The target is a general secretion pathway domain protein from Eubacteriales, possibly one domain of it: MQCKLHYLDRAEVGEYIKTHLAYAGADHDIFSDNAVDEIFKFSSGAARMVNKVCTHCLIYGAQNNRNIIDDHMVKFVVQGELS

The starting binder is a nanobody: QVQLQESGGGLVQAGGSLRLSCAASGSTSSIFLMGWYRQAPGKEREFVAGIQIFGDTIYADSVKGRFTISRDNDTVYLQMNSLKPEDTAVYYCAAIVLRRVGGRWINMYWGQGTQVTVSS

Co-folded model of the target and the binder:
């Protein structure tokens, strides 16, 4: 059997993030489209890495009083926390 | 509103172990992530470990393989093994809530902290 279940394309990454955050109570898109692009580029669609990047981004946003995570924040998080 | 209470800190010799606990109360069903930060004297508060609502865990590189985070309902535990003097810090429980509160859509709540001291 294929193990492709662990790799998401760009559109699937966007839906994955939206669905999981909505379940946790989010009522708006916390990650901008450009942020999702950056998450996809870094993670290559691996769900575990998507979760890791998103979690660090939400930590950053909470600490810095942000309502929206943009691509610059994703780049900052990847460089500082995950590289 | 979420309230967090830490326990389990103390003094331990290098190589030893401690287990921290954090009990959450209040509006706990909306917690996206619970986790631990630490702050050593003269340093910035840094992320240690977290556990998401869906069960995924995340660790800072400095503690991987030595620390394990776990959750039982609204209580989160941090098992700290192979402790080093560099792990000496005040450890803070934290929670991230994505439910809107006023003008903020990503909300963070903190406990009061528990001291961990690792002697050489």
């Amino acid at each position: 059997m294929q193990c492709k279940l662990h790799y998401l394309d760009r559109a699937e990454v966007g839906e994955y993030i939206k669905t999981h955050l909505a379940y946790a109570g989010a009522d708006h898109d916390i990650f901008s489209d450009n942020a999702v692009d950056e998450i996809f580029k870094f993670s290559s669609g691996a769900a575990r890495m998507v979760n890791k990047v998103c979690t660090h981004c939400l930590i950053y946003g909470a600490q810095n009083n942000r309502n929206i995570i943009d691509d610059h924040m994703v780049k900052f998080v990847v460089q500082g926390e995950l590289s | 509103q979420v309230q967090l209470q830490e326990s389990g800190g103390g003094l331990v010799q290098a190589g030893g172990s401690l287990r921290l606990s954090c009990a959450a109360s209040g509006s706990t069903s909306s917690i996206f992530l619970m986790g631990w930060y630490r702050q050593a004297p003269g340093k910035e508060r840094e992320f240690v470990a977290g556990i998401q609502i869906f069960g995924d865990t995340i660790y800072a590189d400095s503690v991987k393989g030595r620390f394990t985070i776990s959750r039982d309902n609204d209580t989160v535990y941090l098992q700290m093994n192979s402790l080093k003097p560099e792990d000496t810090a005040v450890y803070y429980c934290a929670a991230i809530v994505l439910r809107r509160v006023g003008g903020r859509w990503i909300n963070m709540y903190w406990g009061q902290g528990t001291q961990v001291t690792v002697s050489s």

The site spans target helices bearing the nonpolar L21, A24, L58, I59 and A62 and the polar N51 and T55, along with loops carrying I30, N67 and I69. Numbering runs sequentially along each chain, with no antibody scheme. All structures and binding effects here are model predictions, and experiments might show otherwise.

## Two positions in CDR3

What happens with R100K and I106H? Predicted binding is far weaker. Binder I106 lies against target I30, L58, A62, N67 and I69. Histidine gains backbone hydrogen bonds but leaves I30, L58 and I69, probably a greater loss than binder R100's faint contact with target D27.

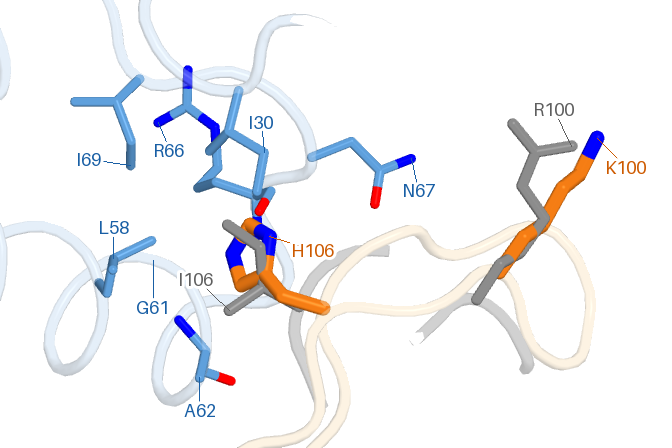
I106H and R100K near target I30, L58 and A62, with old side chains gray, new ones orange and target residues blue. Only one of the repeated predictions is pictured each time, with dashes for its possible hydrogen bonds; only those that persist from model to model count as bonds in the text.

## Polar residues in two loops

How do F54H in CDR2 and R104D and M108S in CDR3 fare? The variant ranks far worse. Histidine keeps phenylalanine's partners, but aspartate loses a hydrogen bond to target N65, and serine gives up most of methionine's packing on target A62 and Q63. Either loss may matter.

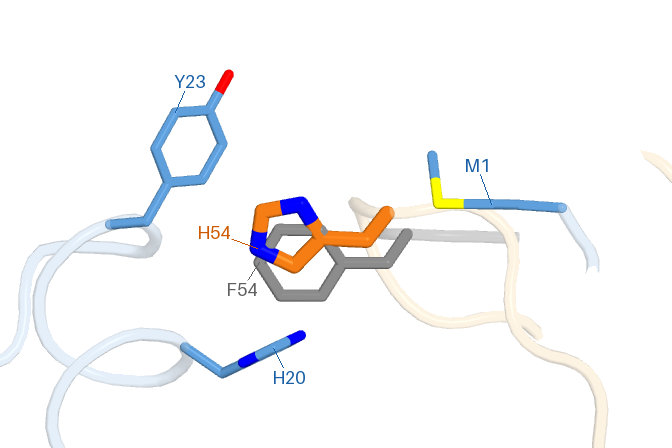
F54H beside target H20 and Y23.

## Aromatics in CDR3

What about L98W with W105Y? Predicted affinity is much lower. Binder position 98 loses target L21 and L58, suggesting that tryptophan cannot fit where leucine does. Tyrosine at 105 loses target H28 and I68, as well as the backbone hydrogen bond to N67.

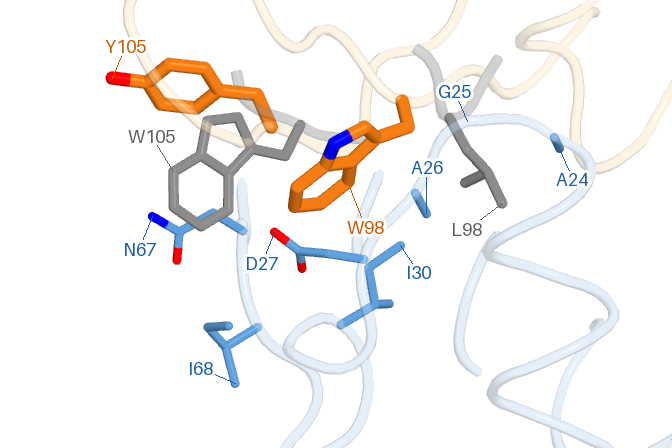
L98W and W105Y near target A26, I30, N67 and I68.

## Methionine and aspartate

Do I53M in CDR2 and G103D in CDR3 make a difference? The ranking is about the same. Methionine keeps target Y23 and adds A24, while aspartate preserves the backbone hydrogen bond to target N67. Both seem tolerated, but neither is carried forward.

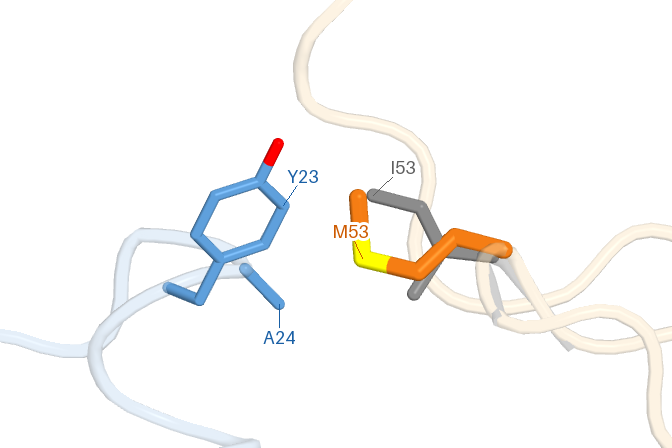
I53M beside target Y23 and A24.

## Isoleucine and arginine

What follows from F32I in CDR1 with I106R? The pair is predicted to weaken binding greatly. No reliable pose emerges, so the new contacts are unknown. Both original side chains touch target L58, whose nonpolar surroundings probably suit arginine poorly.

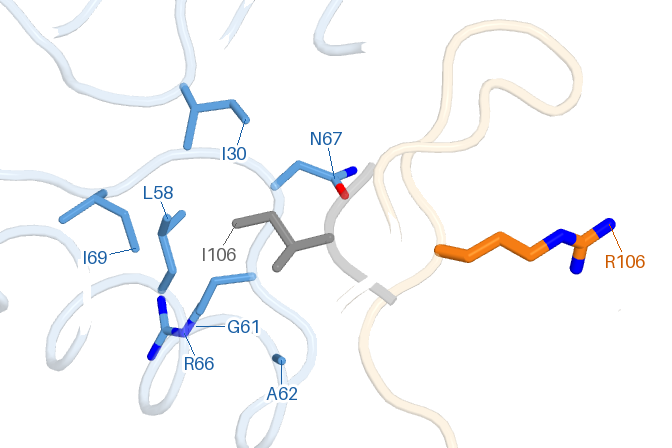
I106R laid onto the earlier design's pose, near target I30, L58 and I69.

## A pair of phenylalanines

How do the nonpolar substitutions L98F and M108F compare? They rank far worse. Binder F98 trades target A26 for A24, F108 adds target I59, and CDR2's hydrogen bonds rearrange. The rings may crowd the site, but the contacts do not clearly explain the drop.

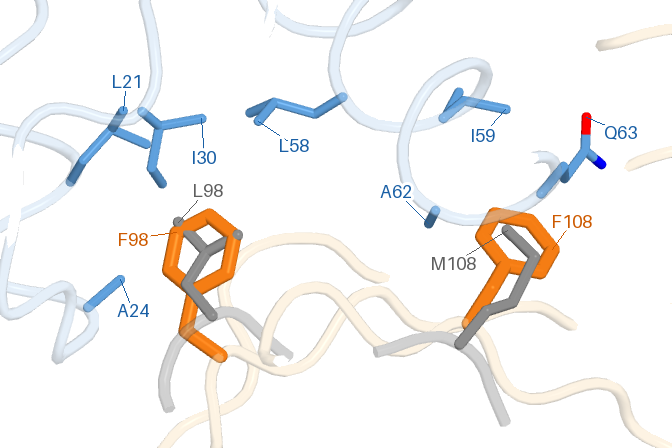
L98F and M108F among target L21, I30, I59 and A62.

## Charges along CDR3

What do R99K, R100Y and I106E do? They are predicted to diminish binding sharply, and the pose is uncertain. The original arginines only graze target G25 and D27, so the likelier cause is a charge replacing the well-packed isoleucine.

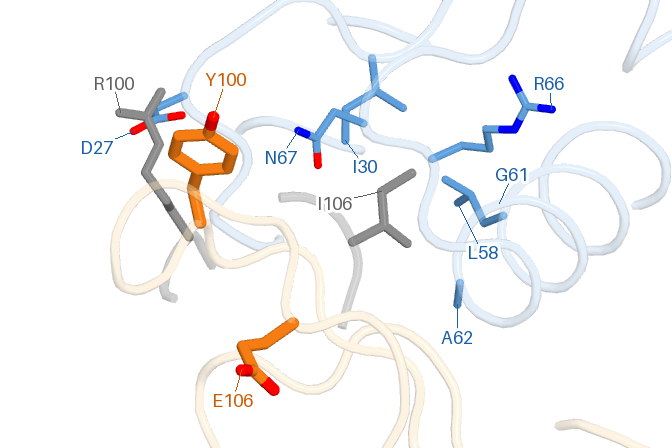
I106E and R100Y laid onto the earlier design's pose, near target D27, I30 and L58.

## Histidine, glutamine and valine

And I106V with R104Q and, in CDR2, D56H? Predicted binding is much weaker. Glutamine preserves the hydrogen bond to target N65, but histidine loses the one to target N51, and the shorter valine no longer packs against target N67 or I69. These effects cannot be separated.

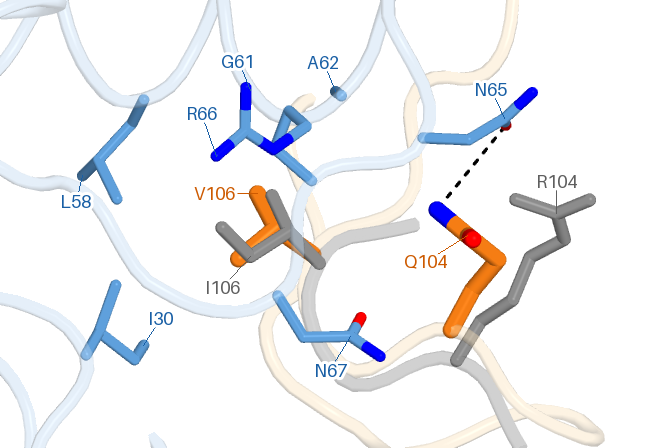
I106V and R104Q near target I30, L58 and N65.

## Rings in CDR1 and CDR2

What comes of F32Y and I58F? Predicted affinity is higher, and this variant replaces the starting sequence as the working design. Tyrosine retains target L21, A24 and L58, while phenylalanine adds target N51 to K52 and T55. Broader packing may outweigh the hydrogen bond lost between binder Q52 and target T55, though neither substitution is tested alone.

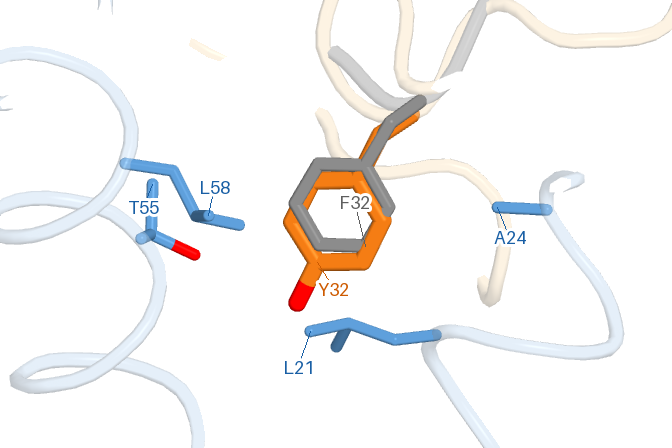
F32Y among target L21, A24, T55 and L58.

## Three nonpolar positions in CDR3

How does the working design respond to I96D, W105L and I106W? The variant ranks far worse and has no dependable pose. Plausible causes are a charge facing target I59, removal of the ring against target H28 and I68, and excess bulk beside target L58.

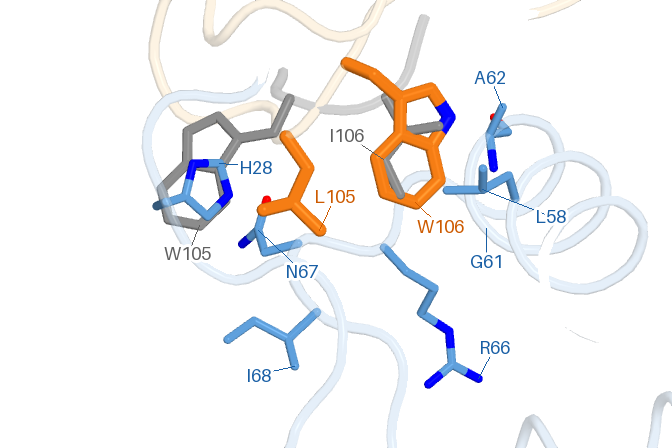
I106W and W105L near target H28, L58 and I68.

## Side-chain lengths

What happens with M34R in CDR1 and Q52N and D56E in CDR2? They are predicted to strengthen binding, and all enter the working design. Binder N52 and Y32 both gain hydrogen bonds to target T55, which may more than repay the bond to target N51 that position 56 loses here. Binder residue 34 has no steady contact before or after.

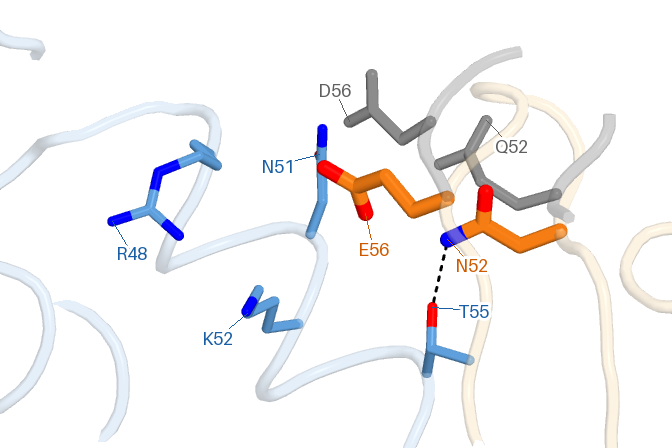
D56E and Q52N near target R48, N51, K52 and T55.

## Leucines and an alanine

Where do T57L in CDR2 and R99A and M108L in CDR3 lead? The variant ranks better and becomes the working design. Alanine settles against target G25, which arginine only brushed, and binder L108 keeps target A62. Binder L57 makes no lasting contact, while framework R45 gains a backbone hydrogen bond to target Q63. A closer overall fit may explain the gain.

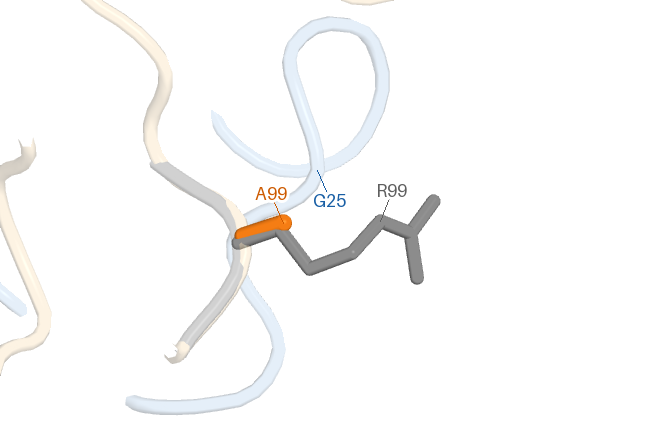
R99A beside target G25.

## Isoleucine, valine and glutamine

What if F58I restores the original residue, alongside L98V and L108Q? Predicted affinity is far lower. Valine keeps leucine's packing partners but loses a backbone hydrogen bond to target A24, and glutamine only skims target A62. Binder position 58 loses target H56, and binder Y32 loses target T55, so the cost may be shared.

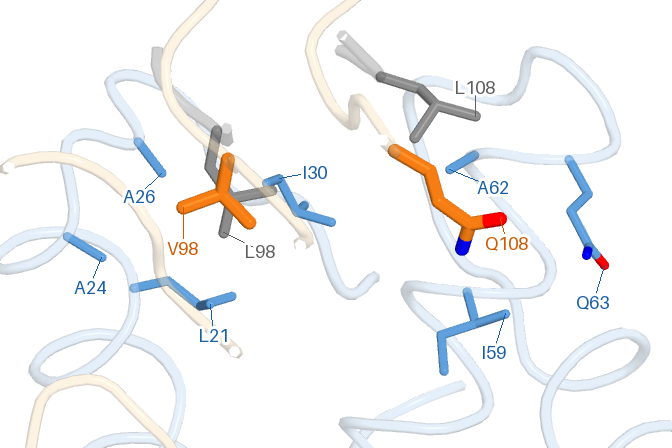
L98V and L108Q near target L21, A24, I30 and A62.

## A substitution in each CDR

How do S30G, I53M and I96R fare? Predicted binding is far weaker, with no trustworthy pose. I53M seemed tolerated earlier, so suspicion falls on arginine facing the nonpolar target I59 and A62, or on glycine replacing a serine that touches target A24.

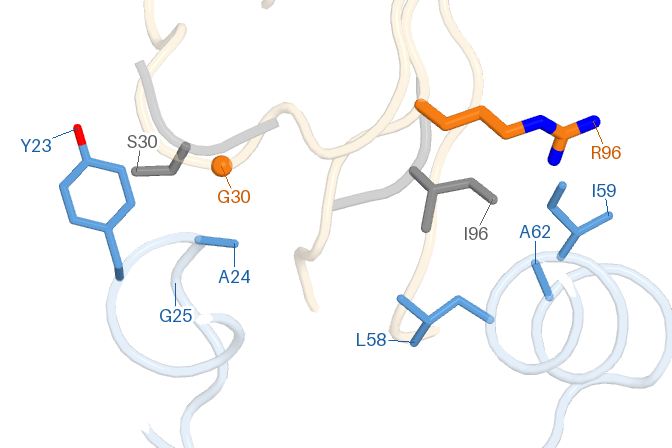
I96R and S30G near target A24, I59 and A62.

## Tyrosine, valine and glutamate

What about L33Y in CDR1 with L98V and I106E? This combination ranks far worse. Tyrosine adds target T55, but valine loses target L21 and the backbone bond to A24, and glutamate loses target L58, G61 and I69. Poorer nonpolar packing by CDR3 is the likely reason.

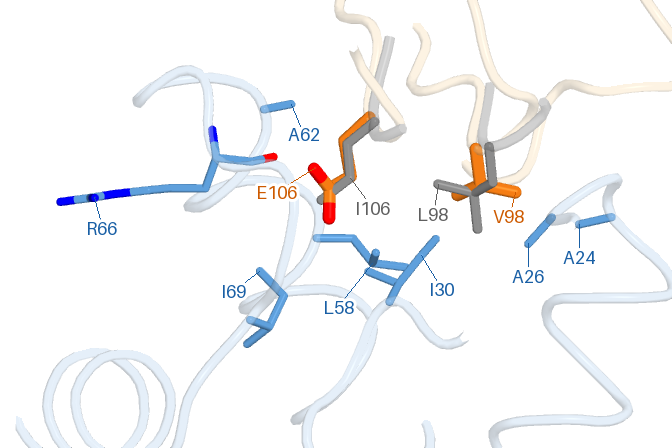
L98V and I106E among target A24, I30, L58 and I69.

## Glycine, tyrosine and alanine

What is the effect of S29G, F54Y and L98A? They are predicted to diminish binding greatly. Binder S29 had little contact to lose, and tyrosine gains a hydrogen bond to target H20. Alanine, however, scarcely reaches target L21, A26 and I30, probably leaving empty the space that leucine filled.

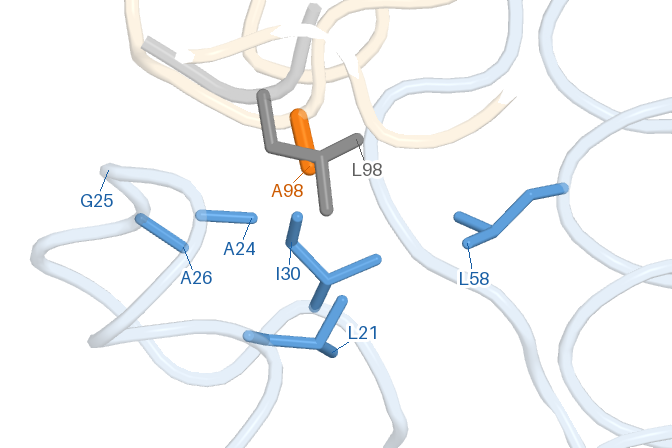
L98A among target L21, A24, A26, I30 and L58.

## Rings in CDR2 and CDR3

How do F54H and I96F compare with the working design? Predicted affinity is much lower. Histidine gains a hydrogen bond to target N51 and phenylalanine adds target L58, yet binder S30 loses target A24, binder I53 loses target H20, and binder L98 loses its backbone bond. The larger ring at 96 may displace its neighbours, although F54H also appeared in an earlier, much poorer variant.

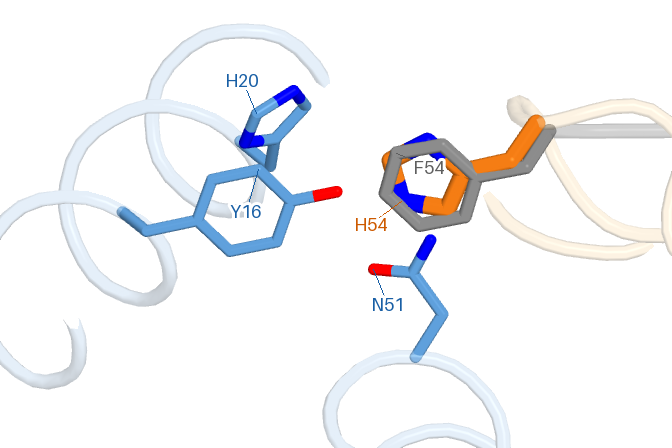
F54H near target Y16, H20 and N51.

## What the target wants

The best design carries F32Y, M34R, Q52N, D56E, T57L, I58F, R99A and M108L, and ranks far better than the start, with a confidently predicted interface: QVQLQESGGGLVQAGGSLRLSCAASGSTSSIYLRGWYRQAPGKEREFVAGINIFGELFYADSVKGRFTISRDNDTVYLQMNSLKPEDTAVYYCAAIVLARVGGRWINLYWGQGTQVTVSS

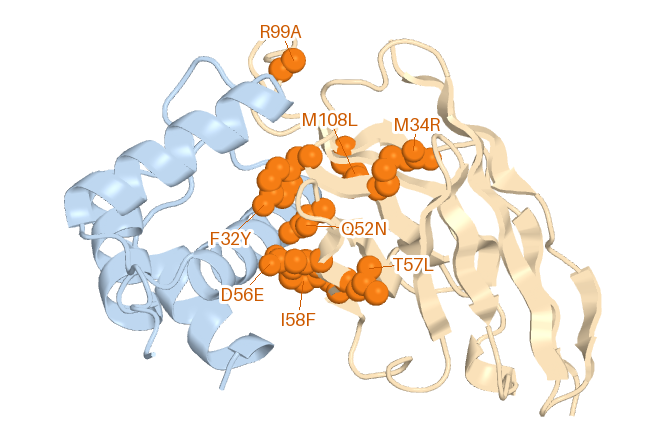
The whole final complex, with the target pale blue, the binder pale orange and side chains that differ from the start as orange spheres.

The predictions favor medium-sized aliphatic side chains in the binder's CDR3: I96 against target I59 and A62, L98 among target L21, A24, I30 and L58, I106 against target I30, L58 and I69, and L108 on target A62. Beside them, binder W105 covers target H28, N67 and I68, and binder R100 forms a salt bridge with target D27.

In CDR1 and CDR2, they favor aromatic packing combined with hydrogen bonds. Binder Y32 and N52 bond to target T55, binder E56 bonds to target N51 in the final model, and the rings of binder F54 and F58 lie along the helices.

The predictions argue against charge, aromatic bulk or shorter side chains at binder positions 96, 98 and 106, and against polar residues at 108. Because substitutions always come in groups, these are inferences from recurring patterns, but every variant that alters I96, L98 or I106 ranks far worse.